# Side-chain swaps in an antibody Fv against an ANTAR domain-containing protein

The target is an ANTAR domain-containing protein from Actinomycetes, possibly a single domain of it. All structures and binding changes here are computed, and none is confirmed by measurement.

Target: MNDDDQEFVEHWCMQVGTRAVSGSPLLGLAGLCLGHTARRFGHLSDEALALAQSLAARAEVDPSDVDGRALDGLDDVRSFLHLW

Starting Fv: VH: EVQLQESGPSLVKPSQTLSLTCSVTGDSKSSSSVSWIRKFPGNKLEYMGYINKYGIAIYHPSLKSRISITRDTSKNQYYLQLNSVTTEDTATYYCARSRNSYWGQGTSVTVSS VL: DIVLTQSPATLSVTPGDSVSLSCRASQSVSNYLHWYQQKSHESPRLLIKYAKYLASGIPSRFSGSGSGTDFTLSINSVETEDFGMYFCQQDYRGPWTFGGGTKLEIK

Here is the predicted structure of the unmutated complex.
């Protein structure tokens, strides 16, 4: 059950985070959702981790491209996965 | 706008606990992590750890057994505690915010008998 | 730990020269590589984030390039206020680490 829920959430975050256009609020939301996923399940796939890092870097460089929720998402990923 | 100021003792004896405070002002929208970084004699920088907006601290593995980073959100203050110090902990200690865009001026700490 | 090796350790130049500083990582850090300047008696200042993007308020004579393991900070026409220490730093994988620094000094 929980594994299926995580796979579903990661899949939707990946679809949204890789397909949405620059400036879409969906990019920040995808990053935030990956942080929430890390908080809830304690693990992310390698692909989801890479996306969270990519979205956060884009938000840091240009907030009009990806909003700051992606930065919050990466903070959660780092904290809850203990990936220091 | 954002200003950070480190404070604490400049001299600590070996085996004691080093306690430092980072006071943050000028930022009403701050939800960023606060980091502690130190610079040793000889210009070597070490990232000691940070505390996120939820109050969860992450530490450098070499310090994990003796470091504590905490906060008081009502005072907008962040604290570093380093137990069982040795002369090798002599350094200038900095706090930083907003992914290291804002740094305090640093506080020099000497560990000596 | 990811080791960041900066070279040269010291670079002596005359104002007006253009220079490049190297940072090499022991394993890939993607673009999670940042550059800081620290002048005597000052705190570090963020110059470049994510390998190539200038931080707020940094003059355009600074630029950065690279990805993965090899990174370069370039200063076009060094000014007298540019002398000091330069550090690279990665936050791709923990523990987060700094390079040993390059000292930029007047010839």
């Amino acid at each position: 059950m929980n594994d299926d829920d995580q796979e579903f959430v990661e899949h939707w975050c990946m679809q949204v985070g890789t397909r949405a256009v620059s400036g879409s609020p969906l990019l920040g939301l995808a990053g935030l959702c990956l942080g929430h996923t890390a908080r809830r399940f304690g693990h992310l796939s390698d692909e989801a981790l890479a996306l969270a890092q990519s979205l956060a870097a884009r938000a840091e460089v240009d907030p009009s491209d990806v909003d700051g929720r992606a930065l919050d998402g990466l903070d959660d990923v780092r904290s809850f996965l203990h990936l220091w | 706008e954002v200003q950070l100021q480190e404070s604490g003792p400049s001299l600590v004896k070996p085996s004691q606990t080093l306690s430092l405070t980072c006071s943050v002002t000028g930022d009403s929208k701050s939800s960023s992590s606060v980091s502690w970084i130190r610079k040793f004699p000889g210009n070597k920088l070490e990232y000691m750890g940070y505390i996120n907006k939820y109050g969860i601290a992450i530490y450098h593995p070499s310090l994990k057994s003796r470091i504590s980073i905490t906060r008081d959100t009502s005072k907008n203050q962040y604290y570093l505690q380093l137990n069982s110090v040795t002369t090798e902990d002599t350094a200038t200690y900095y706090c930083a915010r907003s992914r290291n865009s804002y740094w305090g001026q640093g506080t020099s700490v000497t560990v000596s008998s | 730990d990811i080791v960041l090796t900066q070279s040269p350790a010291t670079l002596s130049v005359t104002p007006g020269d253009s220079v490049s500083l190297s940072c090499r990582a022991s394993q890939s850090v993607s673009n999670y590589l940042h550059w800081y300047q620290q002048k005597s008696h000052e705190s570090p200042r963020l110059l470049i984030k994510y390998a190539k993007y200038l931080a707020s308020g940094i003059p355009s004579r600074f630029s950065g390039s690279g990805s993965g393991t090899d990174f370069t900070l370039s200063i076009n026409s060094v000014e007298t206020e540019d002398f000091g220490m330069y550090f690279c730093q990665q936050d791709y994988r923990g523990p987060w680490t700094f390079g040993g620094g390059t000292k930029l000094e007047i010839k």

HC and LC mark the binder's heavy and light chains, each numbered sequentially; residues without either prefix belong to the target.

The starting design sits across two helical stretches and the target's C-terminal tail. LC Y32, Y50 and Y53 cover Q53, A57, E60 and V61. Salt bridges join HC K53 to D72, HC R99 to E60 and LC D91 to R78. The terminal W84 nestles among residues including HC Y47, HC Y50, LC P95 and LC W96. This design is the first baseline.

## Trial 1

In comparison to the baseline, the binder carrying HC Y50->Q + LC Y32->V + LC P95->L + LC W96->D shows a large predicted loss of affinity. HC Y50, LC P95 and LC W96 all lie against W84, whereas their replacements graze it at most. LC V32 loses the tyrosine's hold on Q53, A57 and L74. LC D96 gains a salt bridge to R78, which apparently cannot offset so much lost packing. The baseline stays.

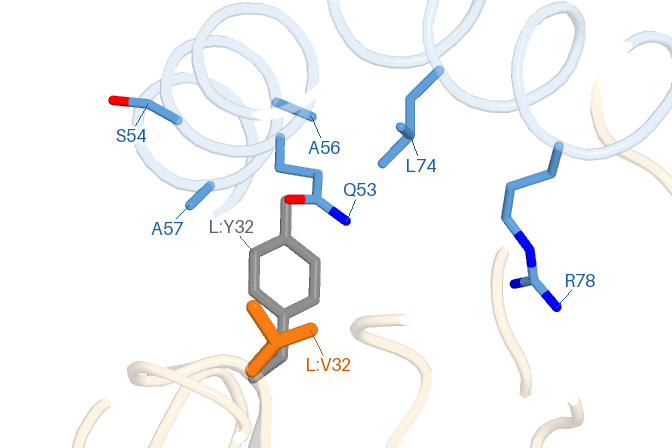
LC Y32->V near target Q53, A57 and L74, with the old side chain gray, the new one orange and target residues blue. In every panel, a dashed line is a polar contact in that particular model; only those that persist from model to model count as bonds in the text.

## Trial 2

After LC Y92->L, predicted affinity is higher. This CDR-L3 tyrosine rests on Q53 and hydrogen-bonds to it through its backbone, while leucine only brushes it. The local contacts do not explain the gain, though HC Y50 picks up a hydrogen bond to the L83 backbone. The swap enters the baseline.

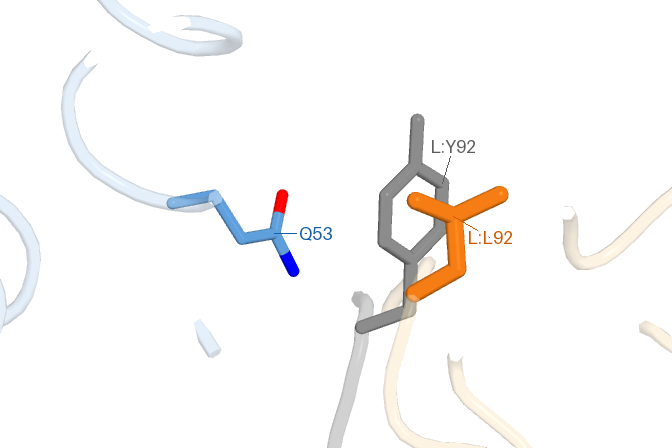
LC Y92->L beside target Q53.

## Trial 3

In silico, the HC I58->Y variant's affinity declines relative to the baseline. In CDR-H2, isoleucine lies against H82, L83 and W84. Tyrosine keeps W84 and hydrogen-bonds to S79, but leaves the other two. Hydrogen bonds from HC Y50, N52 and Y54 also disappear, suggesting that the larger ring unsettles its neighbours in this setting. The swap is dropped.

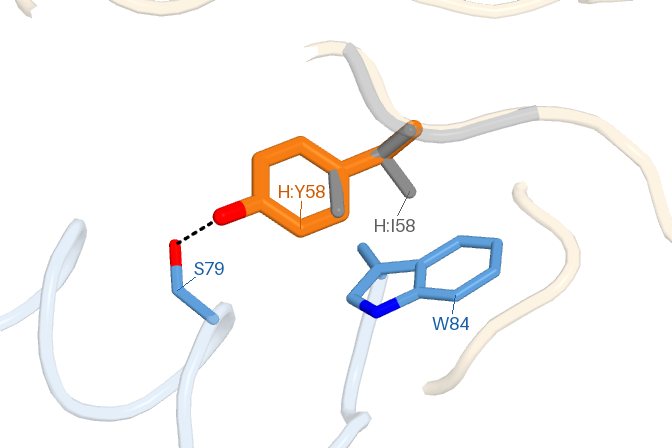
HC I58->Y near target S79 and W84, with the old binder laid onto the new pose.

## Trial 4

For LC Y50->N + LC P95->W, the computed binding call is much weaker than the baseline. LC Y50 in CDR-L2 spans A57, E60 and V61 and hydrogen-bonds to E60, while LC P95 sits against W84. The variant cannot be placed reliably, so its contacts are unknown. Asparagine may cover too little of the helix, or tryptophan may crowd W84. Neither is kept.

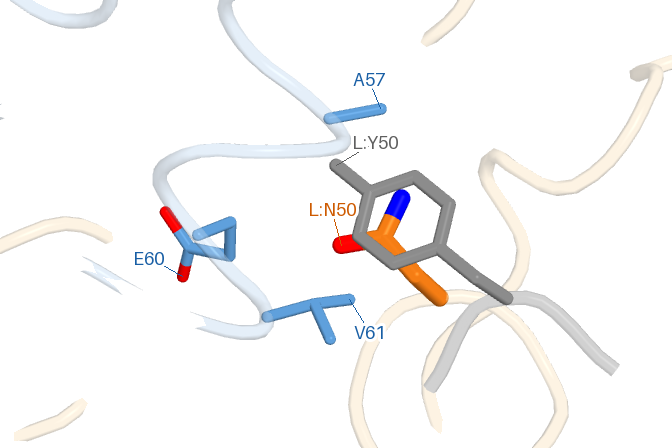
LC Y50->N with target A57, E60 and V61.

## Trial 5

Compared with the baseline, the binder carrying HC I58->Y + HC S101->G + LC Y32->H + LC D91->N shows a predicted gain in affinity. This time HC Y58 lies against both L83 and W84. LC H32 keeps the Q53 contact but loses a hydrogen bond to the S54 backbone. LC N91 gives up a backbone bond to Q53 and skims R78, and HC 101 has no lasting contact either way. Nearby, HC K53 gains a salt bridge to D75.

Since HC I58->Y alone is predicted to weaken binding, its effect seems to depend on context, and no single swap earns the credit. All four join the baseline.

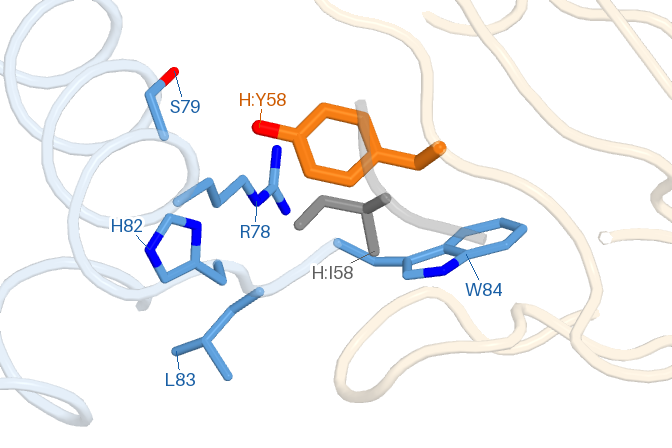
HC I58->Y among target R78, S79, H82, L83 and W84.

## Trial 6

After HC Y59->F, predicted affinity is about the same. Both rings make only glancing contact with W84, so the hydroxyl at this CDR-H2 position probably contributes little. The baseline keeps tyrosine.

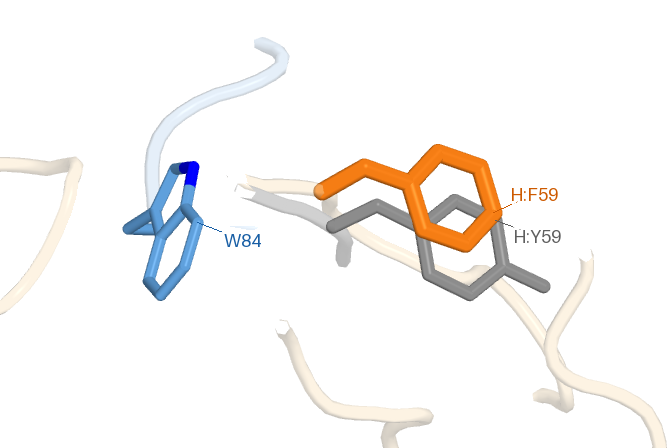
HC Y59->F near target W84.

## Trial 7

In silico, the HC R99->I variant's affinity is roughly on par with the baseline. The CDR-H3 arginine now leans on E60 and L71 without a salt bridge. Isoleucine retains the E60 contact, which suggests that packing matters more than charge here. Arginine stays.

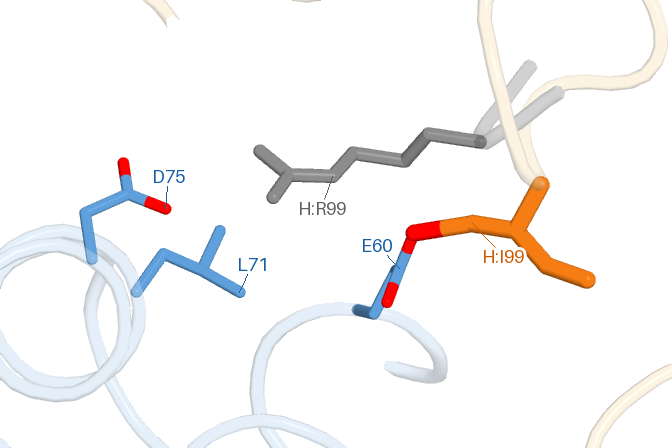
HC R99->I with target E60, L71 and D75.

## Trial 8

The binding prediction for HC R99->P is far weaker than for the baseline. Proline loses L71 and scarcely reaches E60. It also removes a backbone NH and restricts the loop's shape, which may be why it fares so differently from isoleucine. It is discarded.

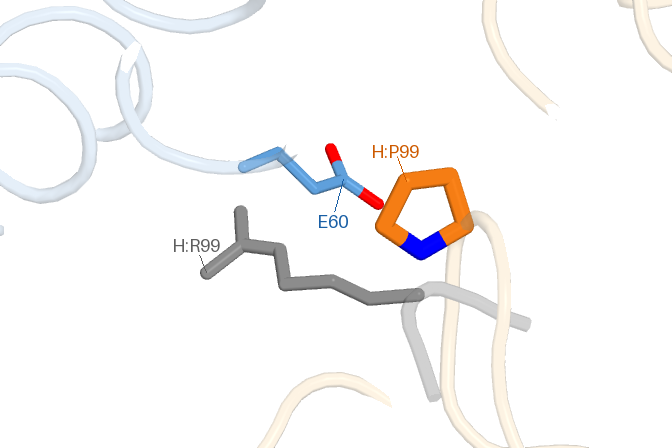
HC R99->P near target E60, with the old binder laid onto the new pose.

## Trial 9

Against the baseline, the binder carrying HC Y58->K + LC G94->S shows a large predicted loss of affinity. Lysine keeps W84 and hydrogen-bonds to the S79 and L81 backbones, but gives up L83. In CDR-L3, serine turns a faint W84 contact into packing and hydrogen bonding. Meanwhile HC K53 loses its salt bridges to D72 and D75, a cost the new bonds may not cover. The baseline is unchanged.

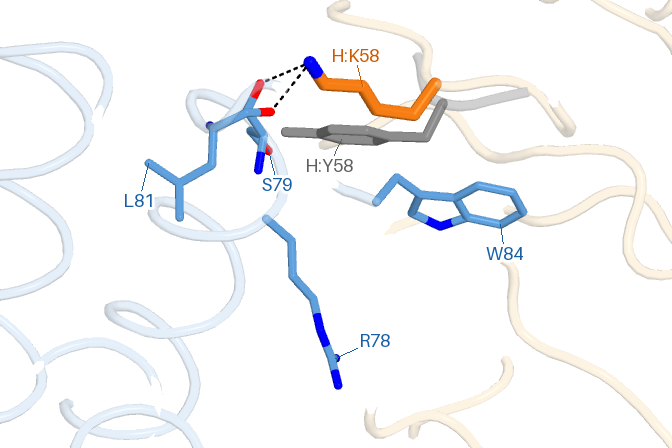
HC Y58->K with target R78, S79, L81 and W84, the old binder laid onto the new pose.

## Trial 10

After HC Y58->G, predicted affinity is much lower. Without a side chain, the position loses L83 and hardly meets W84. The binder shifts, separating HC K53 from D75 and HC R99 from E60. This lone swap suggests that the ring helps seat the whole interface. Tyrosine stays.

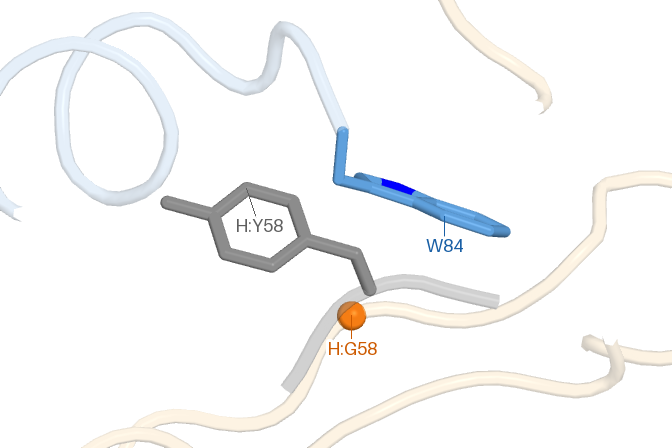
HC Y58->G near target W84, with the old binder laid onto the new pose.

## Trial 11

In silico, the LC P95->Y + LC W96->L variant's affinity falls far below the baseline. Both CDR-L3 positions still contact W84, so the local contacts explain little. HC K53, however, trades D72 and D75 for D76, hinting that a reshaped pocket changes how the binder sits. Neither swap is carried forward.

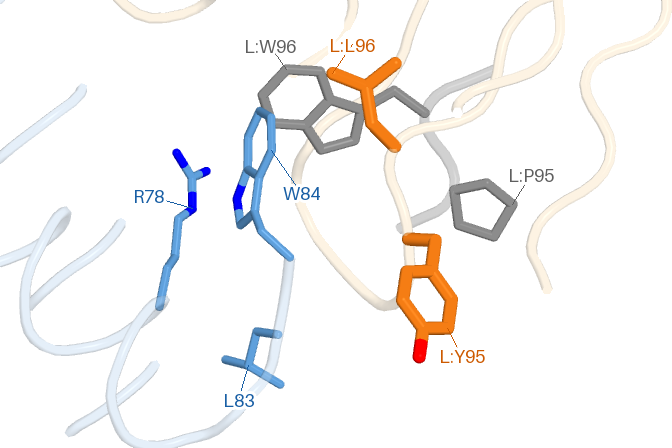
LC P95->Y and LC W96->L with target R78, L83 and W84.

## Trial 12

For HC Y54->R + LC H32->L, the computed call is much weaker binding. In the baseline, HC Y54 in CDR-H2 rests on D75 and hydrogen-bonds to D76, and LC H32 in CDR-L1 touches Q53. No dependable binding geometry emerges for the variant. Arginine might be expected to suit the aspartates, but its effect cannot be separated from the leucine's. Both are dropped.

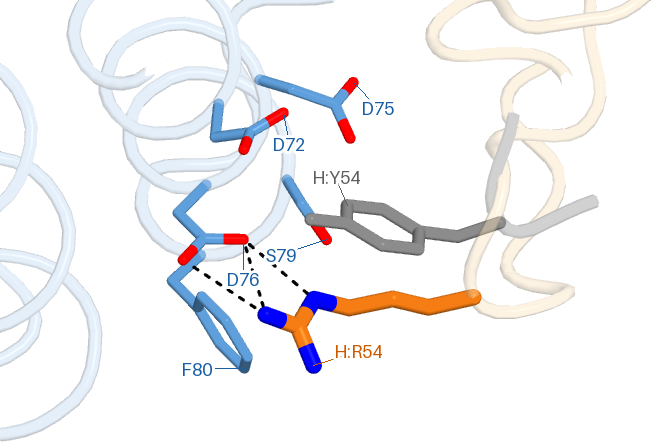
HC Y54->R with target D72, D75, D76, S79 and F80.

## Trial 13

Relative to the baseline, the binder carrying HC V34->W + HC K53->Y + HC Y58->N + LC W96->M shows a large predicted drop in affinity. Neutral HC Y53 forfeits the salt bridges to D72 and D75, and HC N58 leaves L83 and W84 for H82. LC M96 still meets W84, while HC 34 in CDR-H1 has no stable target contact before or after. Lost charge pairing and lost tail packing are both plausible causes. The baseline holds.

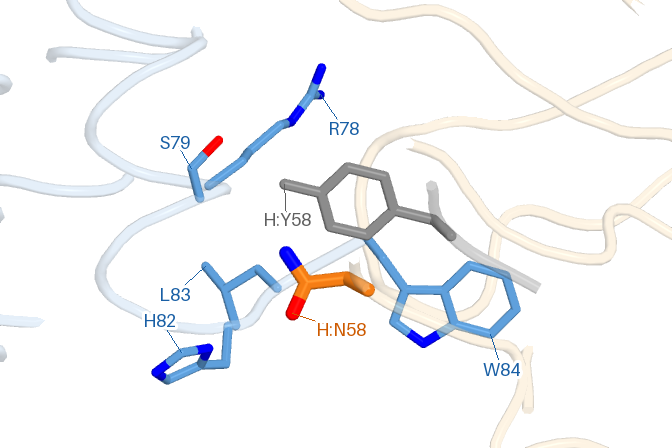
HC Y58->N among target R78, S79, H82, L83 and W84.

## Trial 14

After HC Y54->K + HC S98->T, predicted affinity is higher. Lysine replaces tyrosine's hydrogen bond to D76 with a salt bridge, a good match for this acidic helix face. HC Y58 adds contact with R78 and a hydrogen bond to the S79 backbone, although HC K53 lets go of D75. HC 98 in CDR-H3 makes no persistent contact but could influence loop shape, so lysine cannot take sole credit. Both swaps enter the baseline.

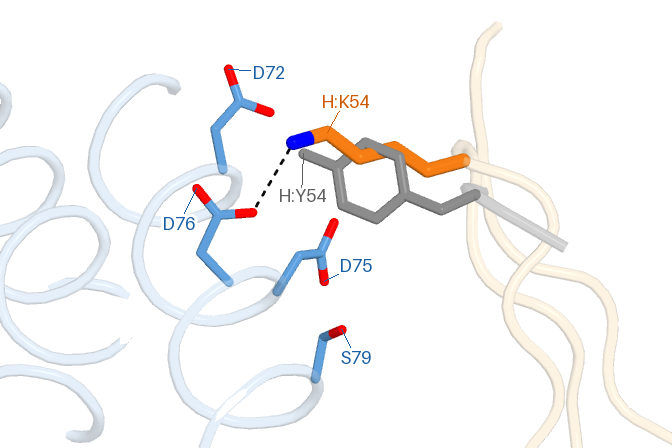
HC Y54->K with target D72, D75, D76 and S79.

## Trial 15

In silico, the HC Y58->W + HC R99->S variant's affinity declines sharply from the baseline. Tryptophan contacts R78, S79 and H82, but loses L83, W84 and the S79 backbone bond. Serine still touches E60 and removes a positive charge close to R78, but also gives up the salt bridge arginine now makes with D75. Either swap could account for the decline, and neither is kept.

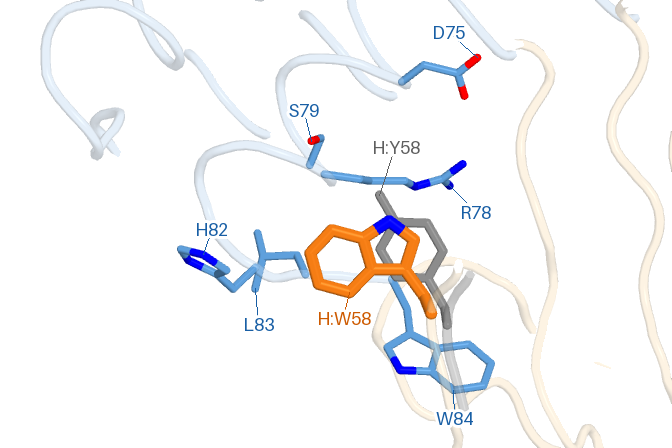
HC Y58->W among target D75, R78, S79, H82, L83 and W84.

## The best design

The best design comes from trial 14 and carries HC Y54->K + HC I58->Y + HC S98->T + HC S101->G + LC Y32->H + LC D91->N + LC Y92->L. Its interface is modelled with confidence, and its predicted binding is far better than the starting design's.

Final Fv: VH: EVQLQESGPSLVKPSQTLSLTCSVTGDSKSSSSVSWIRKFPGNKLEYMGYINKKGIAYYHPSLKSRISITRDTSKNQYYLQLNSVTTEDTATYYCARTRNGYWGQGTSVTVSS VL: DIVLTQSPATLSVTPGDSVSLSCRASQSVSNHLHWYQQKSHESPRLLIKYAKYLASGIPSRFSGSGSGTDFTLSINSVETEDFGMYFCQQNLRGPWTFGGGTKLEIK

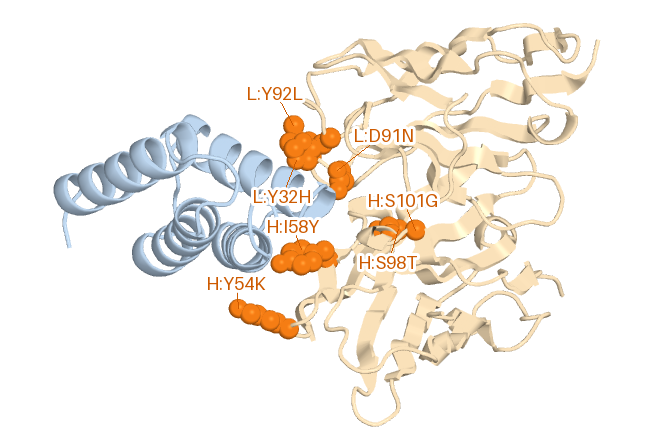
The final complex, with the target pale blue, the binder pale orange and side chains that differ from the start as orange spheres.

## What this target wants

The predictions favor a ring-lined pocket for W84, built from HC Y47, HC Y50, LC P95 and LC W96. At HC 58 they favor tyrosine reaching both L83 and W84, provided the surrounding residues suit it.

Along the acidic helix, they favor positive side chains: HC K53 for D72, HC K54 for D76 and HC R99 for D75. Charge appears less important at HC 99, where isoleucine is tolerated in an earlier baseline. On the other helix, they favor rings, with LC Y50 and Y53 covering A57, E60 and V61, and LC H32 against Q53. Beside it, leucine is preferred to tyrosine at LC 92.

The clearest things to avoid are glycine at HC 58 and proline at HC 99. Replacing LC P95 or W96 also accompanies large predicted losses, though always alongside other swaps. New hydrogen bonds or salt bridges are not enough to raise predicted affinity in the variants that give up packing on the tail.